A Nanobody Against a Mixed Greasy and Charged Surface of Precorrin-2 Dehydrogenase

This site poses a double problem: a binder must cover greasy surface while answering positive and negative charges scattered around it. The target is precorrin-2 dehydrogenase from Bacillales, possibly one domain of it, and the binder is a nanobody. Every structure and outcome below is computed by a structure-predicting model, and none has been tested at the bench.

Target sequence: MTTIPIMIDIKNKEVVVVGGGHIATRRLERLVDQEARLTVISPTATAEIIRWADQELVTWKPRNFEYQDLEKAFMLIVATNDPVSNVAARKAAPPNCLVNAVDEAEFGNIHFPAHFTRGKLSIAVSTNGASPMLAKKINQELANQFDDRYDQYLEFLFAARLLIKKARISSPDKKAYLRTFLDESFLQDAIQQQTLRELQLLVDKTKQNID
Starting nanobody: QVQLVESGGGLVQAGGSLRLSCAASGRTSSIAFNGWFRQAQGKEREFVATIQWDDGSTYYTNSVKGRFTISRDDATNTVYLQMNSLKPEDTAIYYCAAIVDNPSRGPSGSRYKIYWGQGTQVTVSS

Structure prediction before any mutation:
Amino acid sequence: MTTIPIMIDIKNKEVVVVGGGHIATRRLERLVDQEARLTVISPTATAEIIRWADQELVTWKPRNFEYQDLEKAFMLIVATNDPVSNVAARKAAPPNCLVNAVDEAEFGNIHFPAHFTRGKLSIAVSTNGASPMLAKKINQELANQFDDRYDQYLEFLFAARLLIKKARISSPDKKAYLRTFLDESFLQDAIQQQTLRELQLLVDKTKQNID
Amino acid sequence: QVQLVESGGGLVQAGGSLRLSCAASGRTSSIAFNGWFRQAQGKEREFVATIQWDDGSTYYTNSVKGRFTISRDDATNTVYLQMNSLKPEDTAIYYCAAIVDNPSRGPSGSRYKIYWGQGTQVTVSS
């Protein structure tokens, strides 16, 4: 399978999961906080899926899959251990549906790679099936390198960028500021907070000078 | 809103039978599925059986197939769980549930809402 890497926004998209076992649960773990319209179709479900349904994070249809369930699917995750049901679900998918098929990669057209996040930072690793173990190893090494400080650091970079946009300074100066914030010293919370205060003053000063 | 009142739990010897009842009241016309769930001490709540409102289709977790039967009486809006050949492993708090079509959708776009009963204890002694 030859794929290209993309980051896809599934907010308000119809995502259907056929299956309610542990495989389905693991796929859903990445999806439940993305504000997609998640539907799980399975006669039975794990305790985790039941909790998510109780929290109204997913729609659980406690029955067998029907053809009409997939009419508006943007994404389909086929996660049963029944080959007949898996084939039926794949055939019912709309023409341009993104399909993930667990244990049968050739059956679907998307893959869920090794992945971690630090707030706004998202990293995914794929070896295109050459070595899932190596992909996992690389993912862990990167997760250790880009540790929990990066959650707050990315929030700082985002806030700093917004303030720089408000400042009435030249485009080259804006770029110079943003480049400076990439220095590793800006991983420190104290430096982040001081910098945000200084940037707010810069915004105020450049606004006042126009008056 | 849907209110659910359970009854029929108790103590029974292994091999025995119990019938749980769940009376539904309130806005019952929106119910898409009725179900029974159970929670053993120290474990997560698990699915036991469901019945689909419109066609009466039933589904069971594997450990109860052939022993438990879910049914519904439309005239009284009552759901039953007939439990036969009970085993000590069936000991749990049993919860009735109503899965309701939610036209306003939940906070994350969910189309269904689950209403729970208070639970009824079933204890199976060896």

Residues are numbered sequentially along each chain shown. On the target, Ile50, Trp60 and Pro62 offer greasy contact; Arg37, Lys61, Arg63 and Lys72 are positive; Glu14, Asp54, Glu56 and Asp69 are negative. In the starting model, binder framework residues Phe37, Phe47 and Trp116 cover much of the greasy part. CDR3, the longest loop, supplies most of the polar contacts, including a salt bridge from binder Lys113 to target Glu56. The starting nanobody is the first incumbent, and each candidate changes the incumbent of its moment.

1. The first candidate is R105K + S110G, both in CDR3. Predicted binding is greatly reduced, so the incumbent stays. Binder Ser110 had hydrogen bonds to target Thr59 and the backbone of Val58, while Arg105 sat near target Arg37, a like charge. Lysine keeps that charge, and glycine has no side chain to bond with, which may explain part of the loss. The candidate has no reliable pose to check.

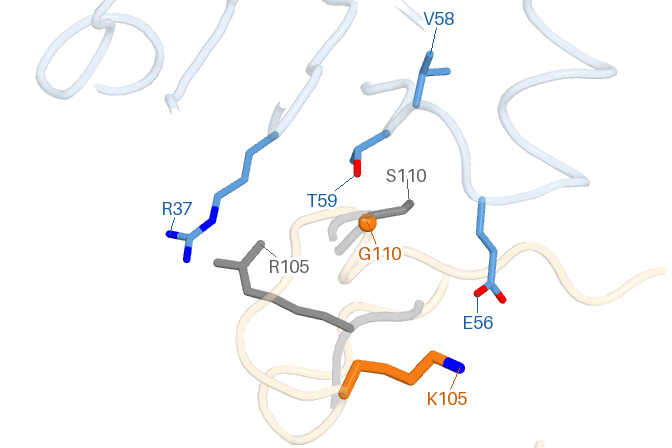
Close-up of R105K + S110G near target Arg37, Glu56, Val58 and Thr59, with the old side chains gray, the new ones orange and the target's residues blue. Each close-up shows one of several predicted models, with close polar atoms joined by dashes; the text counts only contacts that most of the models share.

2. Next comes I99F + P107A + G109I, all in CDR3. The calculation strongly favors it, and it becomes the incumbent. Binder Phe99 now touches target Trp60 as well as Pro62, which Ile99 already met. Ile109 gains contact with target Glu14, Thr39 and Lys72, while Ala107 gives up the proline's contact with Glu56. Neighboring Ser108 now bonds to Glu14. Added greasy surface probably helps, but the three mutations are not separated.

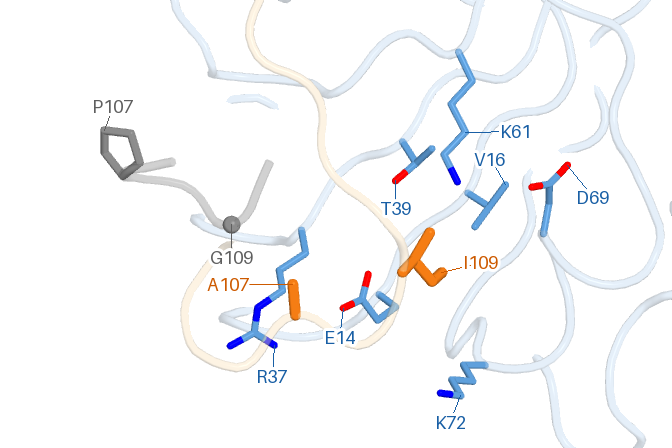
Close-up of P107A + G109I, with the old binder laid onto the new pose, near target Glu14, Arg37, Thr39 and Lys72.

3. T50H + Y59W + R111Y changes two CDR2 positions and one in CDR3. Predicted affinity falls steeply, and the incumbent is kept. Binder Thr50 packs against target Pro62, and Tyr59 against Pro43 and Arg63. Arg111 bonds to target Thr59 and the backbone of Leu38. Tyrosine lacks arginine's charge and may not replace those bonds, though no dependable pose shows which mutation does the harm.

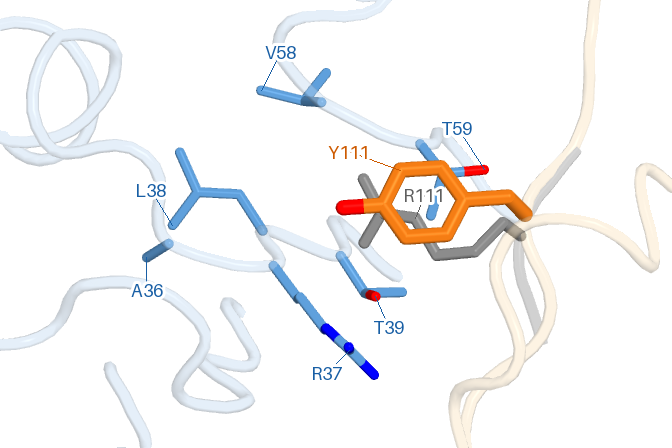
Close-up of R111Y near target Arg37, Leu38, Val58 and Thr59.

4. S110R + I114V alters the later part of CDR3. Computed binding goes down sharply; the incumbent stands. In the incumbent, binder Ser110 only skirts target Thr59 and Lys61, and Ile114 packs against Ala53. Arginine would bring positive charge toward Lys61, a likely source of repulsion. The variant's own contacts cannot be read with confidence.

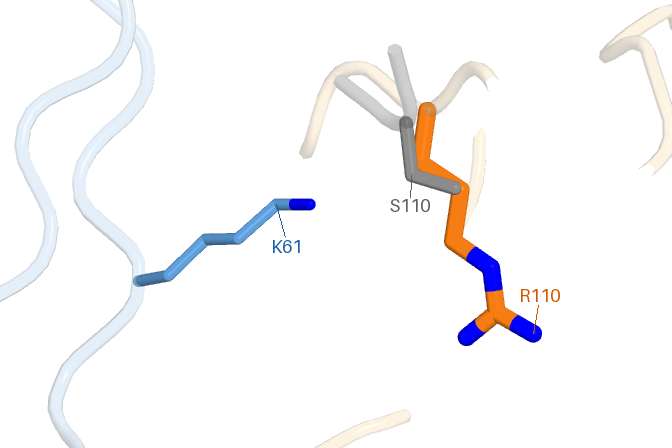
Close-up of S110R near target Lys61, with the variant laid onto the earlier design's pose.

5. R111L + Y112Q replaces two CDR3 neighbors. It is heavily disfavored by the calculation and is not carried forward. Binder Arg111 holds target Thr59 and the Leu38 backbone through hydrogen bonds, while Tyr112 packs against Thr59 and Lys61. Leucine cannot form side-chain hydrogen bonds and glutamine has no aromatic ring, so both contact sets are plausibly weakened. The model does not settle on a pose.

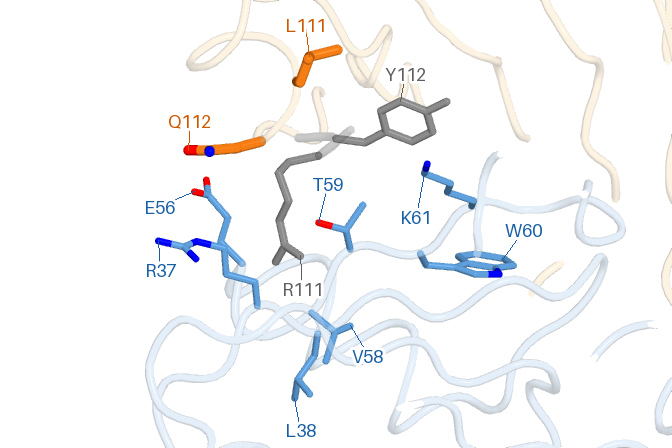
Close-up of R111L + Y112Q near target Leu38, Thr59 and Lys61, with the variant laid onto the earlier design's pose.

6. A107G + I109G strips two CDR3 side chains back to glycine. Predicted binding is essentially unchanged, and the incumbent remains. Binder Ile109 loses its contacts with target Glu14, Thr39 and Lys72, and Ser108 loses its backbone hydrogen bond to Glu14. Ala107 had little contact to lose. The contacts alone do not explain why so much can go at so little predicted cost.

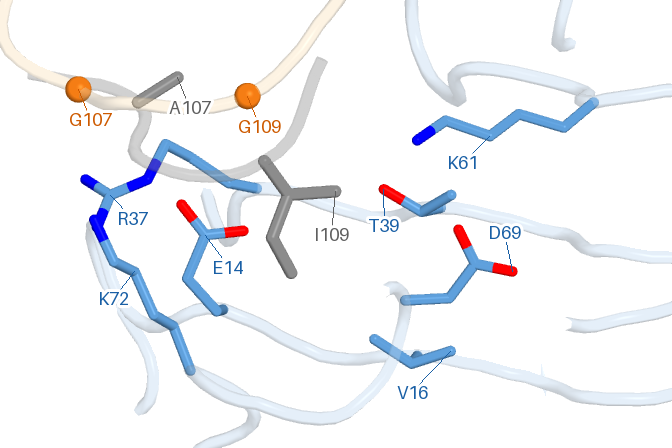
Close-up of A107G + I109G near target Glu14, Arg37, Thr39 and Lys72.

7. F99I + G106L + R111E makes three CDR3 changes. Predicted affinity drops by a large margin, leaving the incumbent in place. Binder Phe99 covers target Trp60 and Pro62, the backbone of Gly106 bonds to Arg37, and Arg111 bonds to Thr59 and the Leu38 backbone. Glutamate reverses the charge at 111, which may disrupt that last set. With no settled pose, the blame cannot be divided.

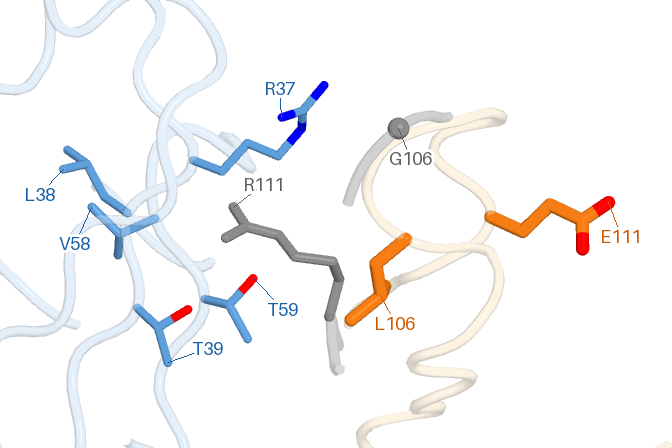
Close-up of G106L + R111E near target Arg37, Leu38 and Thr59, with the variant laid onto the earlier design's pose.

8. F99I + G106A + S108Y also falls entirely within CDR3. Predicted binding is reduced, and the incumbent holds. This time the pose is readable: binder Ile99 keeps target Pro62 but loses Trp60, residue 106 loses its backbone bond to Arg37, and Tyr108 gives up Glu14 and Lys72 for a slight brush with Asn12. The larger tyrosine probably does not fit where serine did.

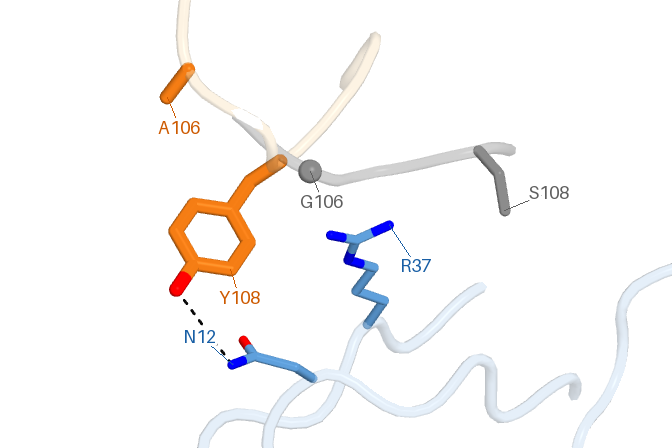
Close-up of G106A + S108Y near target Asn12 and Arg37, with the old binder laid onto the new pose.

9. F33Y + A107K + S110D combines one CDR1 mutation with two in CDR3. The calculation disfavors it, so the incumbent is retained. There are gains: binder Tyr33 bonds to target Arg63, and Asp110 forms a salt bridge with Lys61. But Asp110 also nears Asp69, Lys107 nears Arg37, and Ser108 loses Glu14 and Lys72. These like charges may offset the new salt bridge.

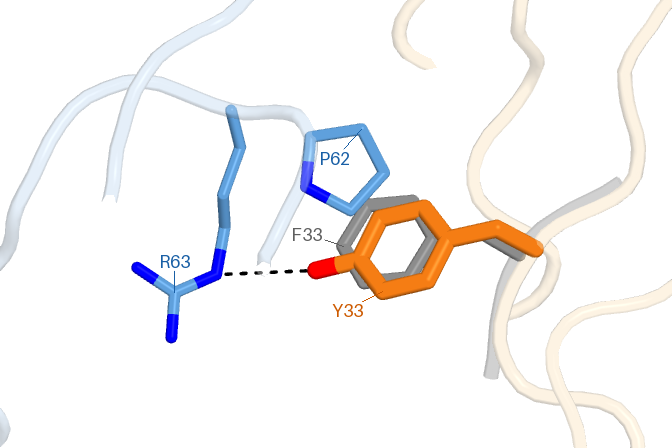
Close-up of F33Y near target Pro62 and Arg63.

10. T50Y + G106L + Y112I spans CDR2 and CDR3. Computed binding falls a long way, and the incumbent goes on. Binder Thr50 sits against target Pro62, Gly106 makes a backbone bond to Arg37, and Tyr112 packs on Thr59 and Lys61. Isoleucine is greasy but not aromatic, so it may be a poor stand-in for Tyr112. No trustworthy pose isolates that effect.

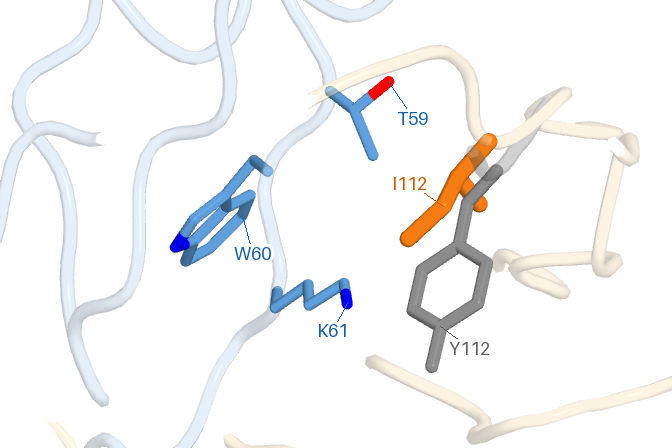
Close-up of Y112I near target Thr59, Trp60 and Lys61, with the variant laid onto the earlier design's pose.

11. A107L + K113N pairs two CDR3 mutations. Predicted affinity falls severely; the incumbent is unchanged. Binder Ala107 lies lightly near target Glu14 and Arg37, while Lys113 makes a salt bridge with Glu56. Asparagine is neutral and cannot keep that salt bridge, a likely contributor. The larger leucine may matter too, and the uncertain pose cannot separate them.

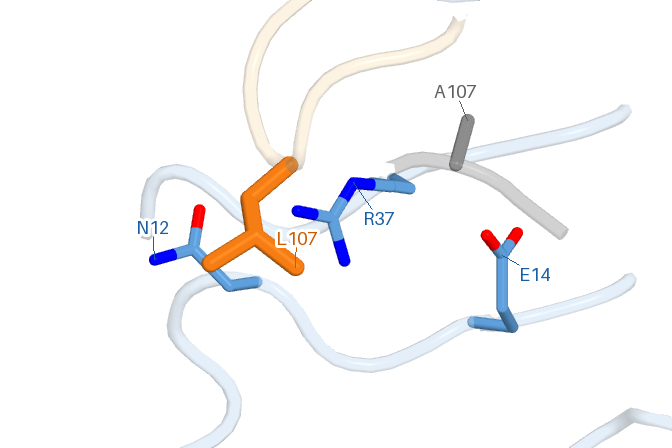
Close-up of A107L near target Asn12, Glu14 and Arg37, with the variant laid onto the earlier design's pose.

12. T50L + F99I + R111D touches CDR2 once and CDR3 twice. It is strongly disfavored, and the incumbent survives. The positions at stake are binder Thr50 on target Pro62, Phe99 on Trp60 and Pro62, and Arg111 with its bonds to Thr59 and the Leu38 backbone. Aspartate puts a negative charge where arginine was positive, which probably costs those bonds. No firm pose emerges.

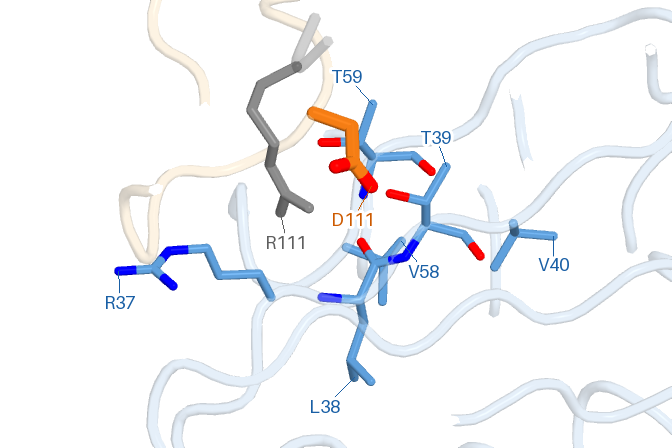
Close-up of R111D near target Arg37, Leu38 and Thr59, with the variant laid onto the earlier design's pose.

13. R111K + Y112F makes two conservative CDR3 swaps. Predicted binding is nonetheless cut drastically, and the incumbent stays. Lysine keeps the positive charge of binder Arg111, and phenylalanine keeps the ring that Tyr112 lays against target Thr59 and Lys61. What changes is arginine's particular bonding group and tyrosine's hydroxyl, so charge and ring alone may not suffice. The pose is too unsure to confirm this.

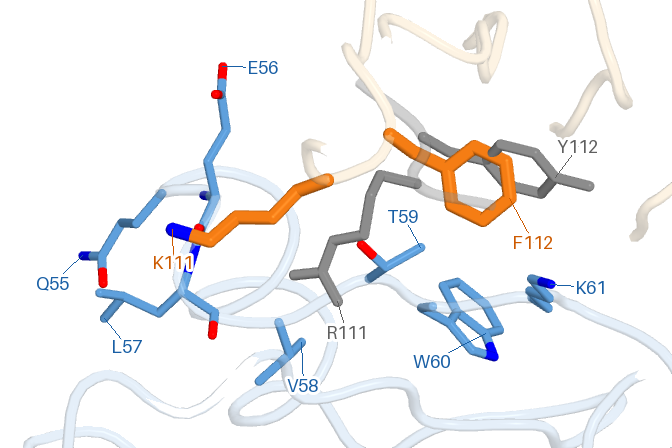
Close-up of R111K + Y112F near target Val58, Thr59 and Lys61, with the variant laid onto the earlier design's pose.

14. F33L + A107K + S110R joins a CDR1 mutation to two in CDR3. Computed binding plunges, and the incumbent is kept. Binder Phe33 packs on target Pro62 and Arg63, Ala107 sits near Arg37, and Ser110 near Lys61. The two new positive charges face positive target residues, so repulsion is a reasonable suspect. The model offers no clear pose.

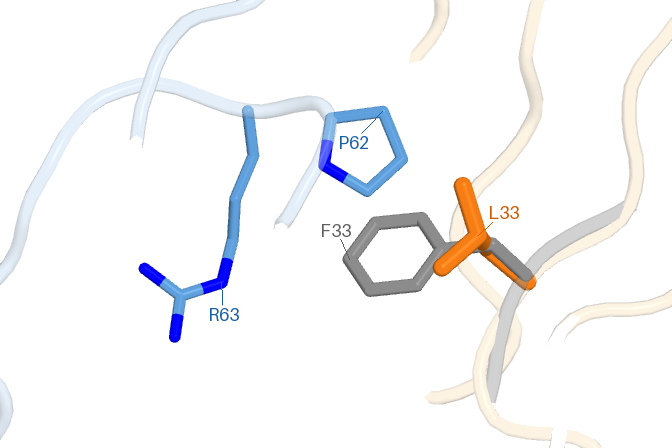
Close-up of F33L near target Pro62 and Arg63, with the variant laid onto the earlier design's pose.

15. T50R + S108D + I109L changes one CDR2 and two CDR3 residues. Predicted affinity declines greatly, with the incumbent left standing. Binder Ser108 bonds to target Glu14 and touches Lys72; Ile109 packs on Glu14, Thr39 and Lys72; Thr50 meets Pro62. Aspartate would set a negative charge near negative Glu14, a probable penalty. The separate effects remain hidden without a reliable pose.

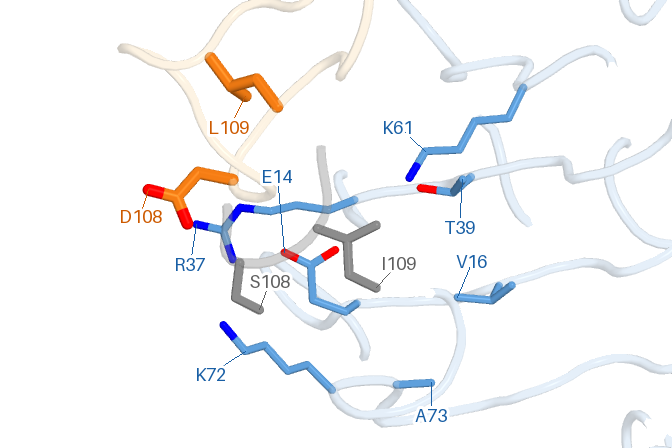
Close-up of S108D + I109L near target Glu14, Thr39 and Lys72, with the variant laid onto the earlier design's pose.

16. F33A + N34M replaces two adjacent CDR1 residues. Predicted binding is improved, and this candidate becomes the new incumbent. Binder Ala33 keeps only a faint touch on target Pro62, and residue 34 has no steady target contact before or after. Elsewhere, Gln52 in CDR2 now bonds to the Pro62 backbone and packs on Arg63, while Ser110 gains a backbone bond to Lys61. The smaller residue 33 may make room for this, though N34M could contribute.

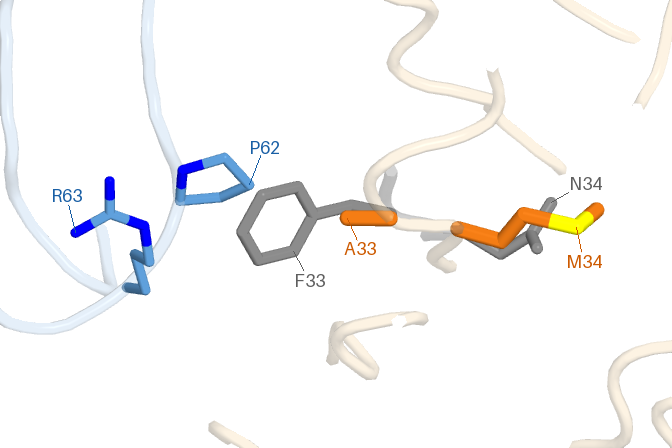
Close-up of F33A + N34M near target Pro62 and Arg63.

17. Y59F + R105G pairs a CDR2 mutation with one in CDR3. The calculation finds no real change, so the incumbent stays. Binder Phe59 keeps all the packing of Tyr59 on target Pro43, Arg63 and Asn64, suggesting that the ring matters more than the hydroxyl. Arg105 had only a light contact with Arg37. Nearby, Ser108 loses Glu14, but new backbone bonds to Lys72 and Arg37 appear.

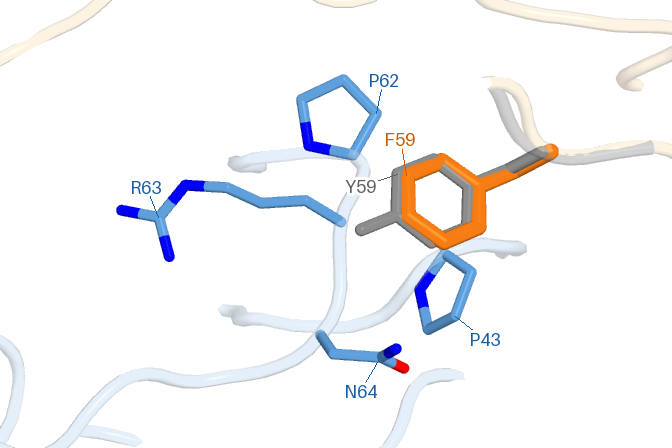
Close-up of Y59F near target Pro43, Arg63 and Asn64.

18. Q52V + Y59W + S108Y changes two CDR2 residues and one in CDR3. Predicted affinity falls heavily, and the incumbent is not replaced. Binder Gln52 bonds to the target Pro62 backbone, Tyr59 packs on Pro43, Arg63 and Asn64, and Ser108 engages Glu14 and Lys72. Valine cannot make glutamine's side-chain bond, which may be one cause. The pose is not firm enough to weigh the three.

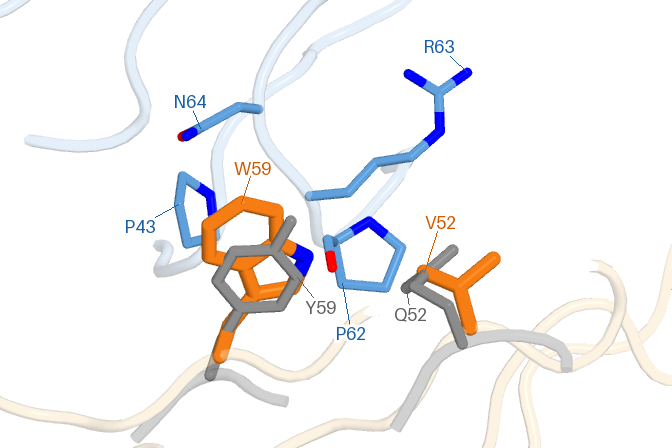
Close-up of Q52V + Y59W near target Pro43, Pro62, Arg63 and Asn64.

The best design overall is therefore the candidate from paragraph 16, which carries I99F + P107A + G109I and F33A + N34M. Its predicted binding is far better than the starting nanobody's.

Final nanobody: QVQLVESGGGLVQAGGSLRLSCAASGRTSSIAAMGWFRQAQGKEREFVATIQWDDGSTYYTNSVKGRFTISRDDATNTVYLQMNSLKPEDTAIYYCAAFVDNPSRGASISRYKIYWGQGTQVTVSS

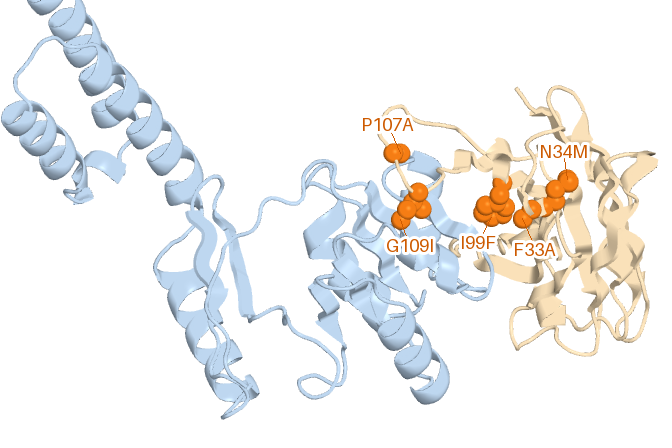
The whole final complex, with the target pale blue, the binder pale orange and the side chains that differ from the start shown as orange spheres.

What does this target want from a binder? The predictions favor a greasy base with precise polar contacts around it. In the framework, binder Phe37, Phe47 and Trp116 cover target Ile50, Trp60 and Pro43, and Trp116 also bonds to Asp54; none of these was varied. At 99, phenylalanine reaches both Trp60 and Pro62. Every return to isoleucine there scores worse, but always alongside other mutations.

In CDR3, the predictions favor arginine at 111, tyrosine at 112 and lysine at 113, facing target Leu38 and Thr59, Thr59 and Lys61, and Glu56 respectively. Every substitute tried at these positions comes with a large predicted loss, though never alone. Small residues look safest at 106, 108 and 110, with the same caution. Position 109 is more forgiving: isoleucine adds contacts, yet glycine at both 107 and 109 costs almost nothing.

In CDR2, threonine at 50 and glutamine at 52 suit Pro62 and its surroundings. Position 59 wants a ring, and phenylalanine serves about as well as tyrosine, while tryptophan appears only in candidates that fare much worse. In CDR1, alanine at 33 is favored together with methionine at 34.

The main things to avoid are added positive charge near Arg37 or Lys61, negative charge near Glu14, and bulk at the small CDR3 positions. A new salt bridge is no guarantee either: the one to Lys61 arrived in a candidate that was predicted to bind less well.